Side-chain changes in a minibinder against a Cu-Zn superoxide dismutase

The starting design is a 90-residue minibinder that lays one strand alongside a strand of its target, a Cu-Zn family superoxide dismutase from Erysipelotrichales. All structures and binding effects described here are computed, and none has been measured.

Target sequence: MEIKPTSMTTNILMTVINEKPEAFAYVQGNKISGTVCFYPYLSGMVMIYEIKDLPKNDSGFYGFHIHEGNTCINDTKIPFEKTKDHYNPTNKKHPAHLGDLPALFASKGRAWGMIYLDKVKPKDIINRTIVVHQNADDFHTQPSGNSGEKIACGEIQSFQ

Starting design: MREILDEVSDVPSDVPFMVVIPSPDGESGEPFLSRKTFKLFKKDPELARKFLKFILKDPPKNRELFEELKELFKDDPELKELAEKVLKKI

Structure prediction before any mutation:
């Protein structure tokens, strides 16, 4: 198929469908499962994700962030506490943390999509975590957009 | 564009697929929805309403997307009005 690129979205799709990711994470929570793959692209990266069995909420949107912590080990009363705060090497406030992502949007507990970030590369976030929150990110409340409890987590690993 | 998104392997017909690409001038990215997502919205208008109500709070600058949603729901006054409100904010 010969496709002439007409937008940045087309260029990204044509590039990543034939590539291996540079980093990945398996996202897990209570009945929740999924994957996120990270591909270098231009000055940053493309994320491709699929998350399943998200619990129902009012909006269908779920907070979605890269966190500073390096482990999803869940051994305290506070879920995924060891993921710490949002990935924020530029010392900004929410929603301007480099780890602040567009929210997941789900139907019947499943969310699938693609995000381009122009200021974050996959190598920058290896050994960080990706976290899903119970509720929608409002994109103005500190520190996490009032997105509620962390409900799923994945450790970001180098892809061979 | 939408046809290319549908050709990305393993896009389920019952899952919304959303693409967010930042614009070159540093504004919020342009979301794109796959043709399967448009079919899902037609089959499940409440899902489309949730999408539009959330997006209306801070809509991404993507006139093409919201014009397509307005046309998709031309016979649904509530959803058409939501899409029109989004278009007025961008």
């Amino acid at each position: 198929m010969e496709i002439k690129p007409t937008s940045m979205t087309t260029n990204i799709l044509m590039t990543v469908i034939n590539e291996k990711p540079e980093a990945f994470a398996y996202v897990q929570g209570n009945k929740i499962s999924g994957t996120v793959c990270f591909y270098p692209y231009l000055s940053g990266m493309v994320m491709i994700y699929e998350i399943k069995d998200l619990p129902k909420n009012d909006s269908g949107f779920y907070g979605f962030h890269i966190h500073e912590g390096n482990t999803c080990i869940n051994d305290t009363k506070i879920p995924f506490e060891k993921t710490k705060d949002h990935y924020n090497p530029t010392n900004k406030k929410h929603p301007a943390h480099l780890g602040d992502l567009p929210a997941l949007f789900a139907s019947k507990g499943r969310a699938w999509g693609m995000i381009y970030l122009d200021k974050v590369k996959p190598k920058d976030i290896i050994n960080r975590t990706i976290v899903v929150h119970q509720n929608a990110d409002d994109f103005h409340t500190q520190p996490s957009g009032n997105s509620g409890e962390k409900i799923a987590c994945g450790e970001i690993q180098s892809f061979q | 564009m939408r046809e290319i998104l549908d050709e990305v392997s393993d896009v389920p017909s019952d899952v919304p697929f959303m693409v967010v690409i930042p614009s070159p001038d540093g504004e919020s990215g342009e979301p794109f929805l796959s043709r399967k997502t448009f079919k899902l919205f037609k089959k499940d208008p409440e899902l489309a309403r949730k999408f539009l109500k959330f997006i209306l709070k801070d809509p991404p600058k993507n006139r093409e997307l919201f014009e397509e949603l307005k046309e998709l729901f031309k016979d649904d006054p509530e959803l058409k009005e939501l899409a029109e409100k989004v278009l007025k904010k961008i």

Met18 and Val20, in the binder's first strand, form backbone hydrogen bonds along target Trp112, Met114 and Tyr116. The binder's first helix rests against target Thr9, Thr10, Leu13 and Ile17, and the loop after it covers target Phe105, Ser107, Arg110 and Trp112. Binder Phe41, Leu47, Phe51 and Phe54, from the second and third helices, meet an aromatic surface formed by target Phe61, Phe105 and Phe139. Each design below is made from and compared with the reference, the best design so far, which at first is the starting design.

Changing methionine 1 to leucine, at the binder's N-terminus, leaves the ranking about the same. The methionine lies against target Thr9, whereas the leucine finds no lasting partner, and the binder shifts its position. This terminal contact appears to be dispensable. The starting design remains the reference.

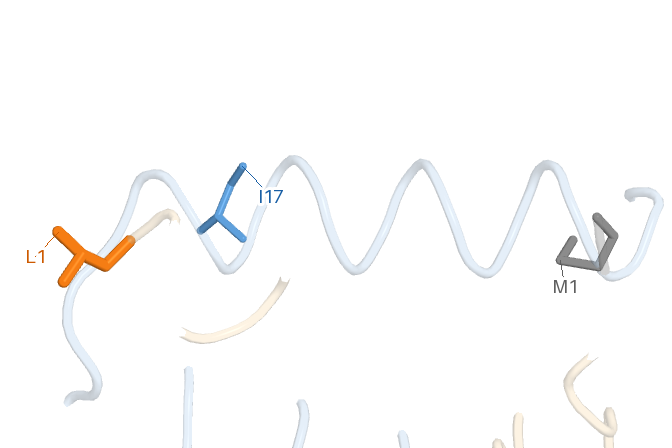
Methionine 1 to leucine near target Ile17, with the old binder laid onto the new pose; the old side chain is gray, the new one orange and the target's residues blue. Throughout, dashed lines are the polar contacts of just the one model drawn; the text counts only contacts that most of the models share.

The next design combines valine 15 to glutamine with proline 16 to leucine, and it ranks worse. In the loop leading into the first strand, binder Val15 touches target Arg110 and Trp112, while Pro16 touches target Phe105 and Ser107. The variant cannot be placed reliably on the target, so its contacts are unknown. Glutamine makes a nonpolar contact polar, and leucine removes proline's restraint on the backbone. Either could be responsible, and neither is kept.

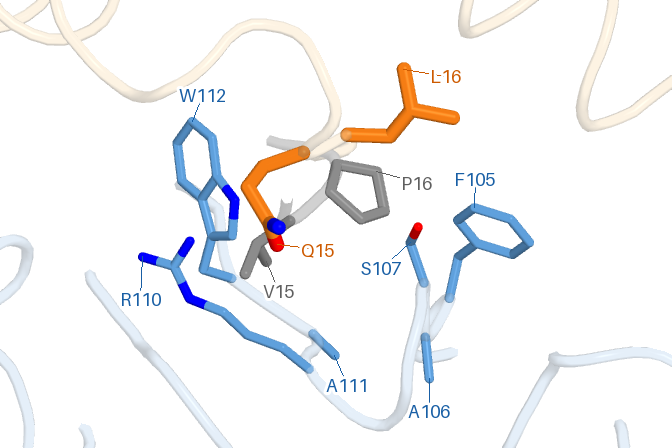
Valine 15 to glutamine and proline 16 to leucine, with target Phe105, Ser107, Arg110 and Trp112.

With methionine 1 to isoleucine and phenylalanine 51 to leucine, the design ranks worse, and the reference stands. Binder Phe51 reaches from the third helix to target Phe61 and Phe105, and a smaller, nonaromatic leucine would probably fill that space less well. Since position 1 has already tolerated leucine, the lost ring is the likelier cause. However, the mutations are not tested separately, and the variant's placement is too uncertain to confirm it.

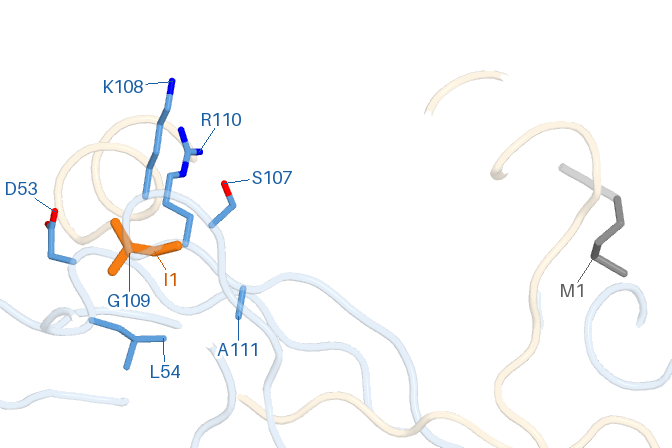
Methionine 1 to isoleucine, with the variant laid onto the earlier pose and target residues including Asp53, Leu54, Lys108 and Arg110.

Valine 11 to leucine, together with proline 12 to arginine, ranks worse and is set aside. Both original residues sit in the loop after the first helix and lean on target Trp112, whose broad indole ring suits compact nonpolar partners. No dependable model of the new complex emerges. A bulkier leucine and a long, charged arginine may disturb that fit, but their shares cannot be separated.

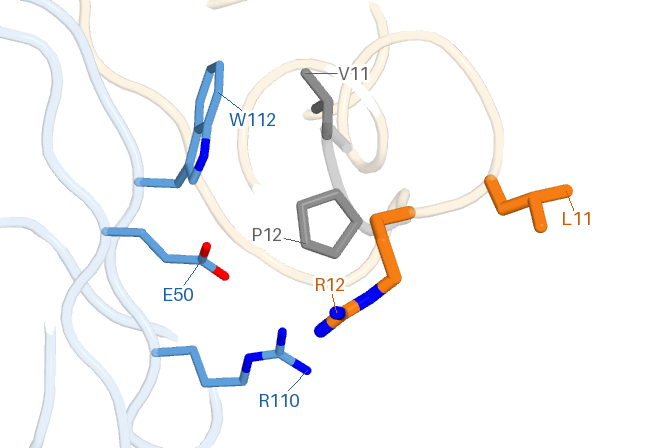
Valine 11 to leucine and proline 12 to arginine, laid onto the earlier pose beside target Glu50, Arg110 and Trp112.

In the second helix, leucine 40 to tyrosine gives a design that ranks worse. The leucine only grazes target Ser107, and the variant has no trustworthy pose, so the contacts do not explain the result. The larger ring might crowd the interface or the binder's own core. Leucine stays.

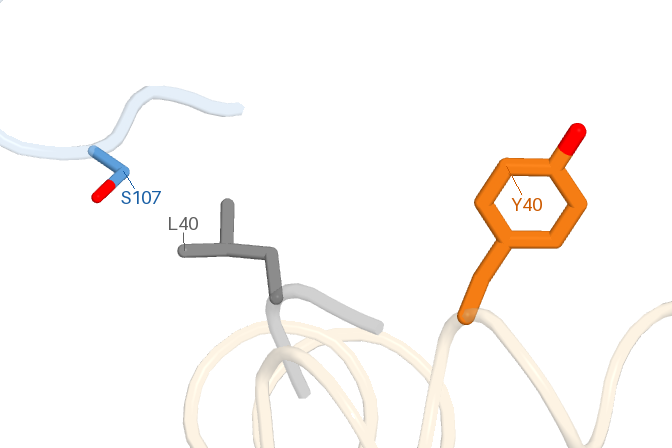
Leucine 40 to tyrosine, laid onto the earlier pose beside target Ser107.

Proline 12 to isoleucine, made alone, ranks worse. The proline rests on target Trp112, and with isoleucine the binder's placement again becomes uncertain. Isoleucine is nonpolar too, so hydrophobicity alone seems insufficient here. Together with the arginine design, this suggests that proline's ring, or the loop shape it imposes, is what matters. The reference is unchanged.

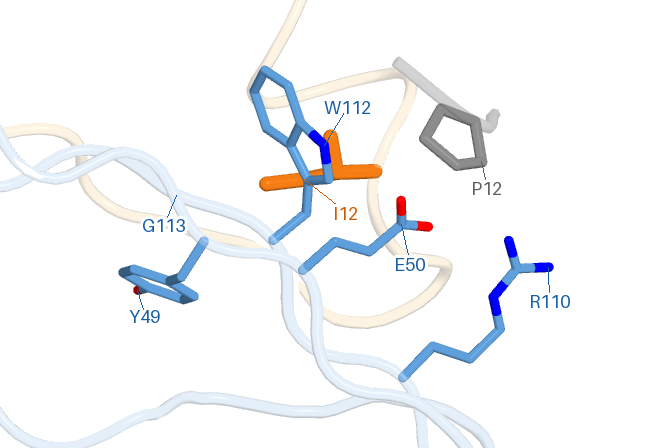
Proline 12 to isoleucine, laid onto the earlier pose with target Tyr49, Glu50, Arg110 and Trp112.

Glycine 29 to tyrosine, in the second strand, ranks far better. Glycine has no side chain and makes no consistent contact, while the tyrosine reaches target Pro102 and Leu117. The binder shifts, so that its Pro22 gains target Asp118, its Met1 leaves target Thr9 and its Ile4 leaves target Leu13. Aromatic rings fit well against proline, and covering this nonpolar patch plausibly outweighs the losses near the N-terminus. Tyrosine also favors a strand conformation more than glycine does. This design becomes the reference.

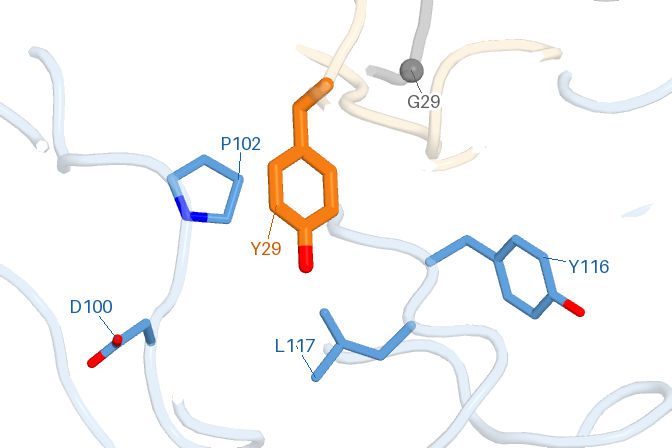
Glycine 29 to tyrosine, with target Asp100, Pro102, Tyr116 and Leu117.

A design carrying phenylalanine 32 to tyrosine and isoleucine 55 to methionine ranks better. In the second strand, Phe32 only brushes target Thr6 and Thr9, whereas Tyr32 settles against both. In the third helix, Ile55 has no regular partner, but the longer, flexible methionine reaches target Phe61, and its sulfur-containing side chain is well suited to an aromatic neighbor. Binder Glu71 also picks up target Met1. Either mutation may supply the gain, and both pass into the new reference.

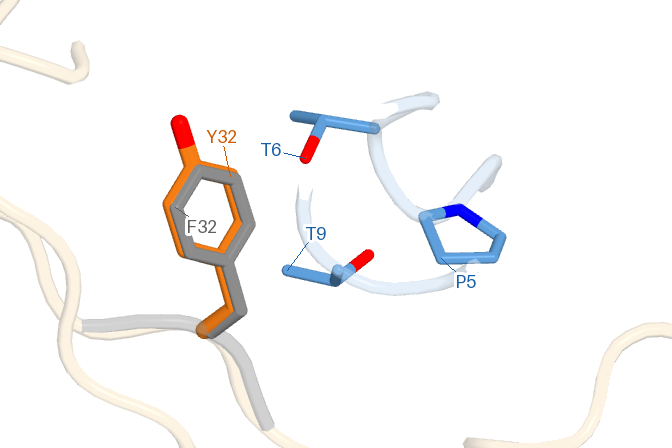
Phenylalanine 32 to tyrosine, with target Pro5, Thr6 and Thr9.

The ranking holds about level when glutamate 3 to aspartate is paired with tyrosine 29 to phenylalanine. Position 3, in the first helix, makes no persistent contact with either acid. Phe29 keeps the tyrosine's contacts with target Pro102 and Leu117, and binder Val8 gains target Leu13. This suggests that the ring at position 29 does the work and its hydroxyl adds little. Neither mutation is carried forward.

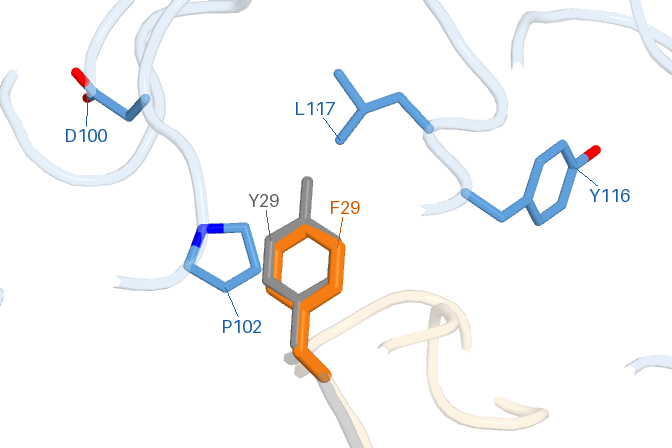
Tyrosine 29 to phenylalanine, with target Asp100, Pro102, Tyr116 and Leu117.

Leucine 5 to glutamate plus glutamate 64 to aspartate ranks on a par with the reference, which stays in place. Position 5, in the first helix, loses its contact with target Leu13. Position 64, in the fourth helix, loses a faint touch on target Ile3 and Lys4, and binder Glu71 parts from target Met1. That all these can go with little effect suggests that they carry little of the interface.

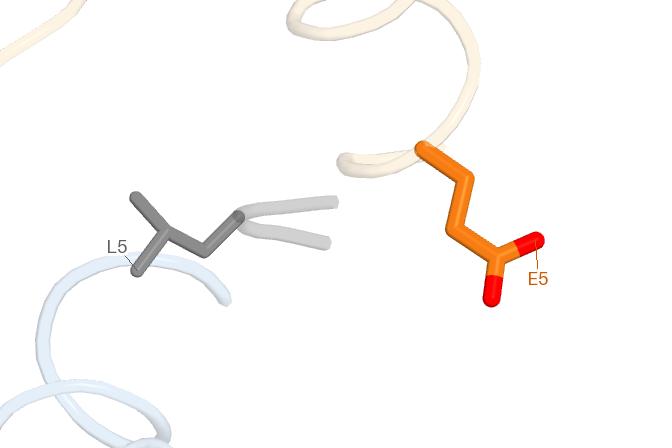
Leucine 5 to glutamate, with the old binder laid onto the new pose and no target residue close enough to be drawn.

Proline 60 to tyrosine, in the loop after the third helix, ranks about the same. Where the proline has no stable contact, the tyrosine lies against target Pro102 and Phe139 and hydrogen-bonds to the backbone of target Ala103. Elsewhere, binder Met1 and Val8 gain target Thr9 and Ile17, while binder Ile21, Tyr29 and Glu71 lose target Met8, Leu117 and Met1, respectively. The gains and losses may cancel, so an attractive new contact has to be judged with the whole interface in view. The reference keeps its proline.

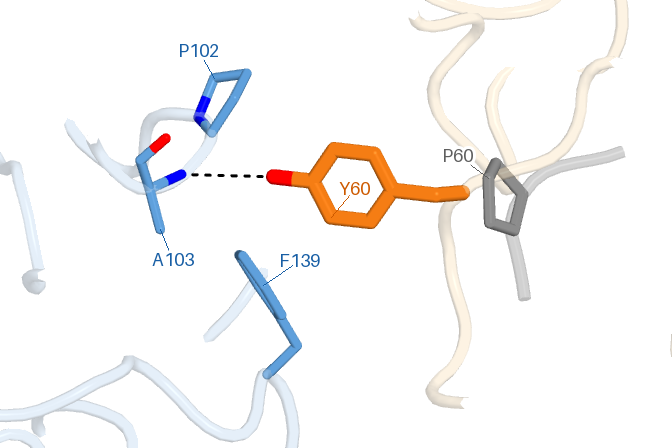
Proline 60 to tyrosine, with target Pro102, Ala103 and Phe139.

When aspartate 58 to threonine accompanies proline 60 to tyrosine, the design ranks better. Asp58 only skims target Phe139, but Thr58 sits against it. Tyr60 again touches that ring and bonds to the backbone of target Ala103. Binder Pro59 and Tyr29 also close in on target Phe139, although Tyr29 loses target Leu117 and binder Glu71 loses target Met1. The threonine is the only difference from the previous design, so it appears to tip the balance, probably because a small uncharged side chain with a methyl group suits a phenyl ring better than a carboxylate does. Whether it helps without Tyr60 is untested. Both mutations enter the reference.

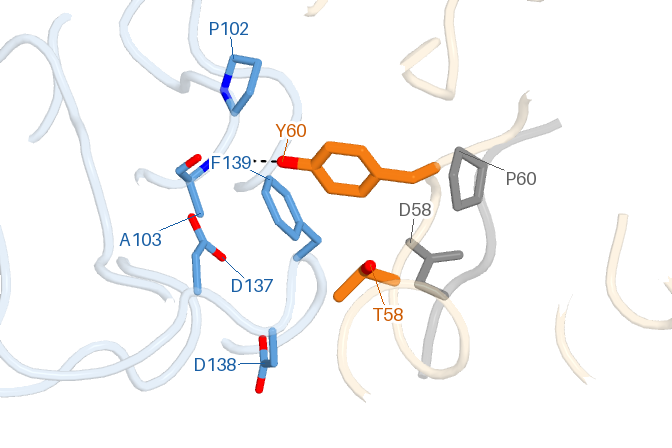
Aspartate 58 to threonine and proline 60 to tyrosine, with target Pro102, Ala103, Asp137, Asp138 and Phe139.

Glutamate 68 to valine, in the fourth helix, makes no real difference to the ranking. The glutamate has no settled partner, and the valine meets target Met1. Chain ends are often mobile, which may be why this contact is worth little. The mutation is not retained.

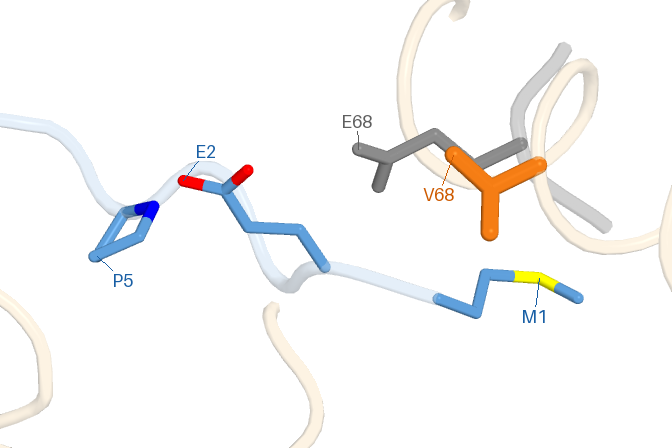
Glutamate 68 to valine, with target Met1, Glu2 and Pro5.

Combining phenylalanine 17 to tyrosine with tyrosine 29 to aspartate produces a design that ranks worse. In the first strand, Tyr17 preserves the contacts with target Trp112 and Gly113. Asp29, however, hardly reaches target Pro102 and loses target Phe139. A new salt bridge from binder Asp14 to target Arg110 and a contact between binder Val15 and target Trp112 do not make up the difference. Replacing a ring with a short, charged group beside a nonpolar patch is the likely cause, though a cost from Tyr17 cannot be excluded. Both mutations are dropped.

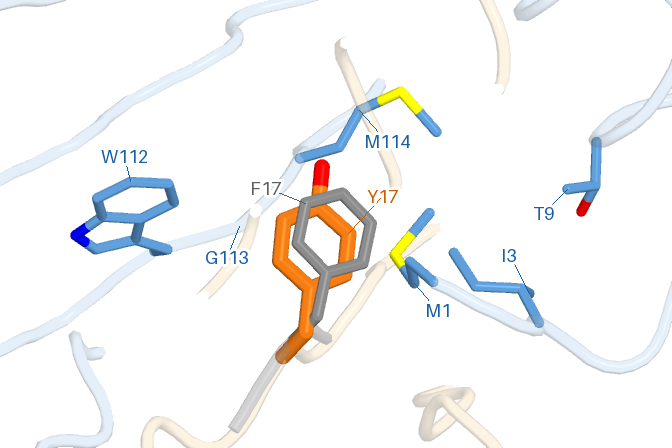
Phenylalanine 17 to tyrosine, with target residues including Trp112, Gly113 and Met114.

Tyrosine 29 to tryptophan with tyrosine 32 to phenylalanine ranks roughly even with the reference. Trp29 keeps target Pro102 and trades target Phe139 for Leu101 and Leu117. Tyr32 no longer has a consistent contact in the current reference, while Phe32 meets target Pro5 and Thr9. Position 29 thus seems to accept several aromatic rings, and the hydroxyl at position 32 looks unnecessary in this setting. The reference keeps both tyrosines.

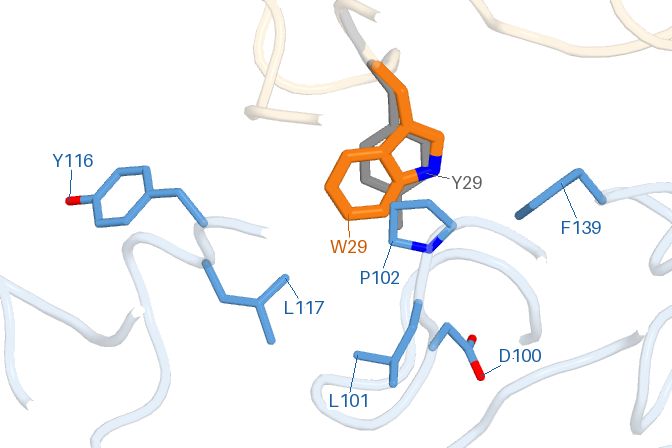
Tyrosine 29 to tryptophan, with target residues including Leu101, Pro102, Leu117 and Phe139.

In the third helix, phenylalanine 54 to tyrosine ranks about the same and is not adopted. Both rings contact target Phe61, Ala103, Ala136 and Phe139. The tyrosine adds a hydrogen bond to the backbone of target Asp137, and binder Ile4 regains target Leu13. A hydroxyl must give up bonds to water to make such a bond, which may leave little net benefit.

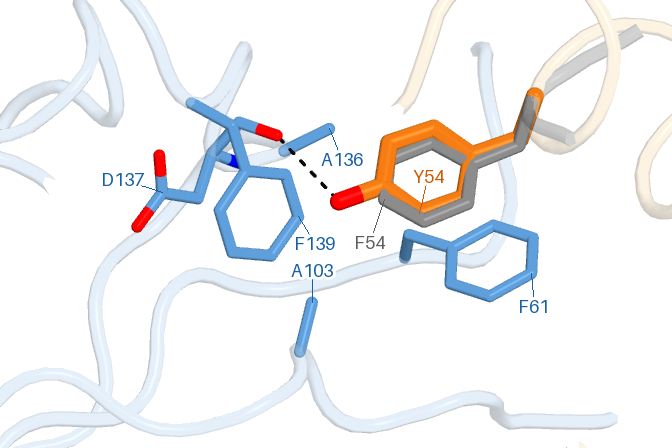
Phenylalanine 54 to tyrosine, with target Phe61, Ala103, Ala136, Asp137 and Phe139.

The best design overall carries glycine 29 to tyrosine, phenylalanine 32 to tyrosine, isoleucine 55 to methionine, aspartate 58 to threonine and proline 60 to tyrosine. It ranks far better than the starting design, and its interface is predicted with confidence.

Final design: MREILDEVSDVPSDVPFMVVIPSPDGESYEPYLSRKTFKLFKKDPELARKFLKFMLKTPYKNRELFEELKELFKDDPELKELAEKVLKKI

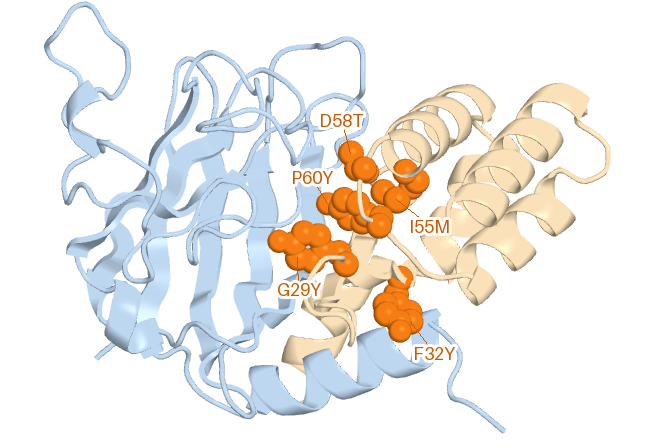
The whole final complex, with the target pale blue, the binder pale orange and the side chains that differ from the start as orange spheres.

For this target, the predictions favor a binder that pairs its strand, through residues 18 and 20, with the backbone of target Met114 and Tyr116, and covers the nonpolar surfaces nearby. The clearest preference is for an aromatic ring at binder position 29, against target Pro102, where tyrosine, phenylalanine and tryptophan all appear to serve. Target Phe61 and Phe105 are best matched by large nonpolar side chains, with phenylalanine at binder position 51, phenylalanine or tyrosine at 54, and possibly methionine at 55. Around target Phe139, the favored combination is threonine at binder position 58 and tyrosine at 60. The loop across target Trp112 and Phe105 fares best with its compact valines at 11 and 15 and prolines at 12 and 16, with the firmest evidence for Pro12.

The predictions argue against longer or polar side chains in that loop, tyrosine at binder position 40, glycine or probably aspartate at 29, and probably a smaller side chain at 51. Contacts made by binder positions 1, 5, 64 and 68 at the edges of the interface, and extra hydroxyls on rings that already fit, seem to do little for predicted binding.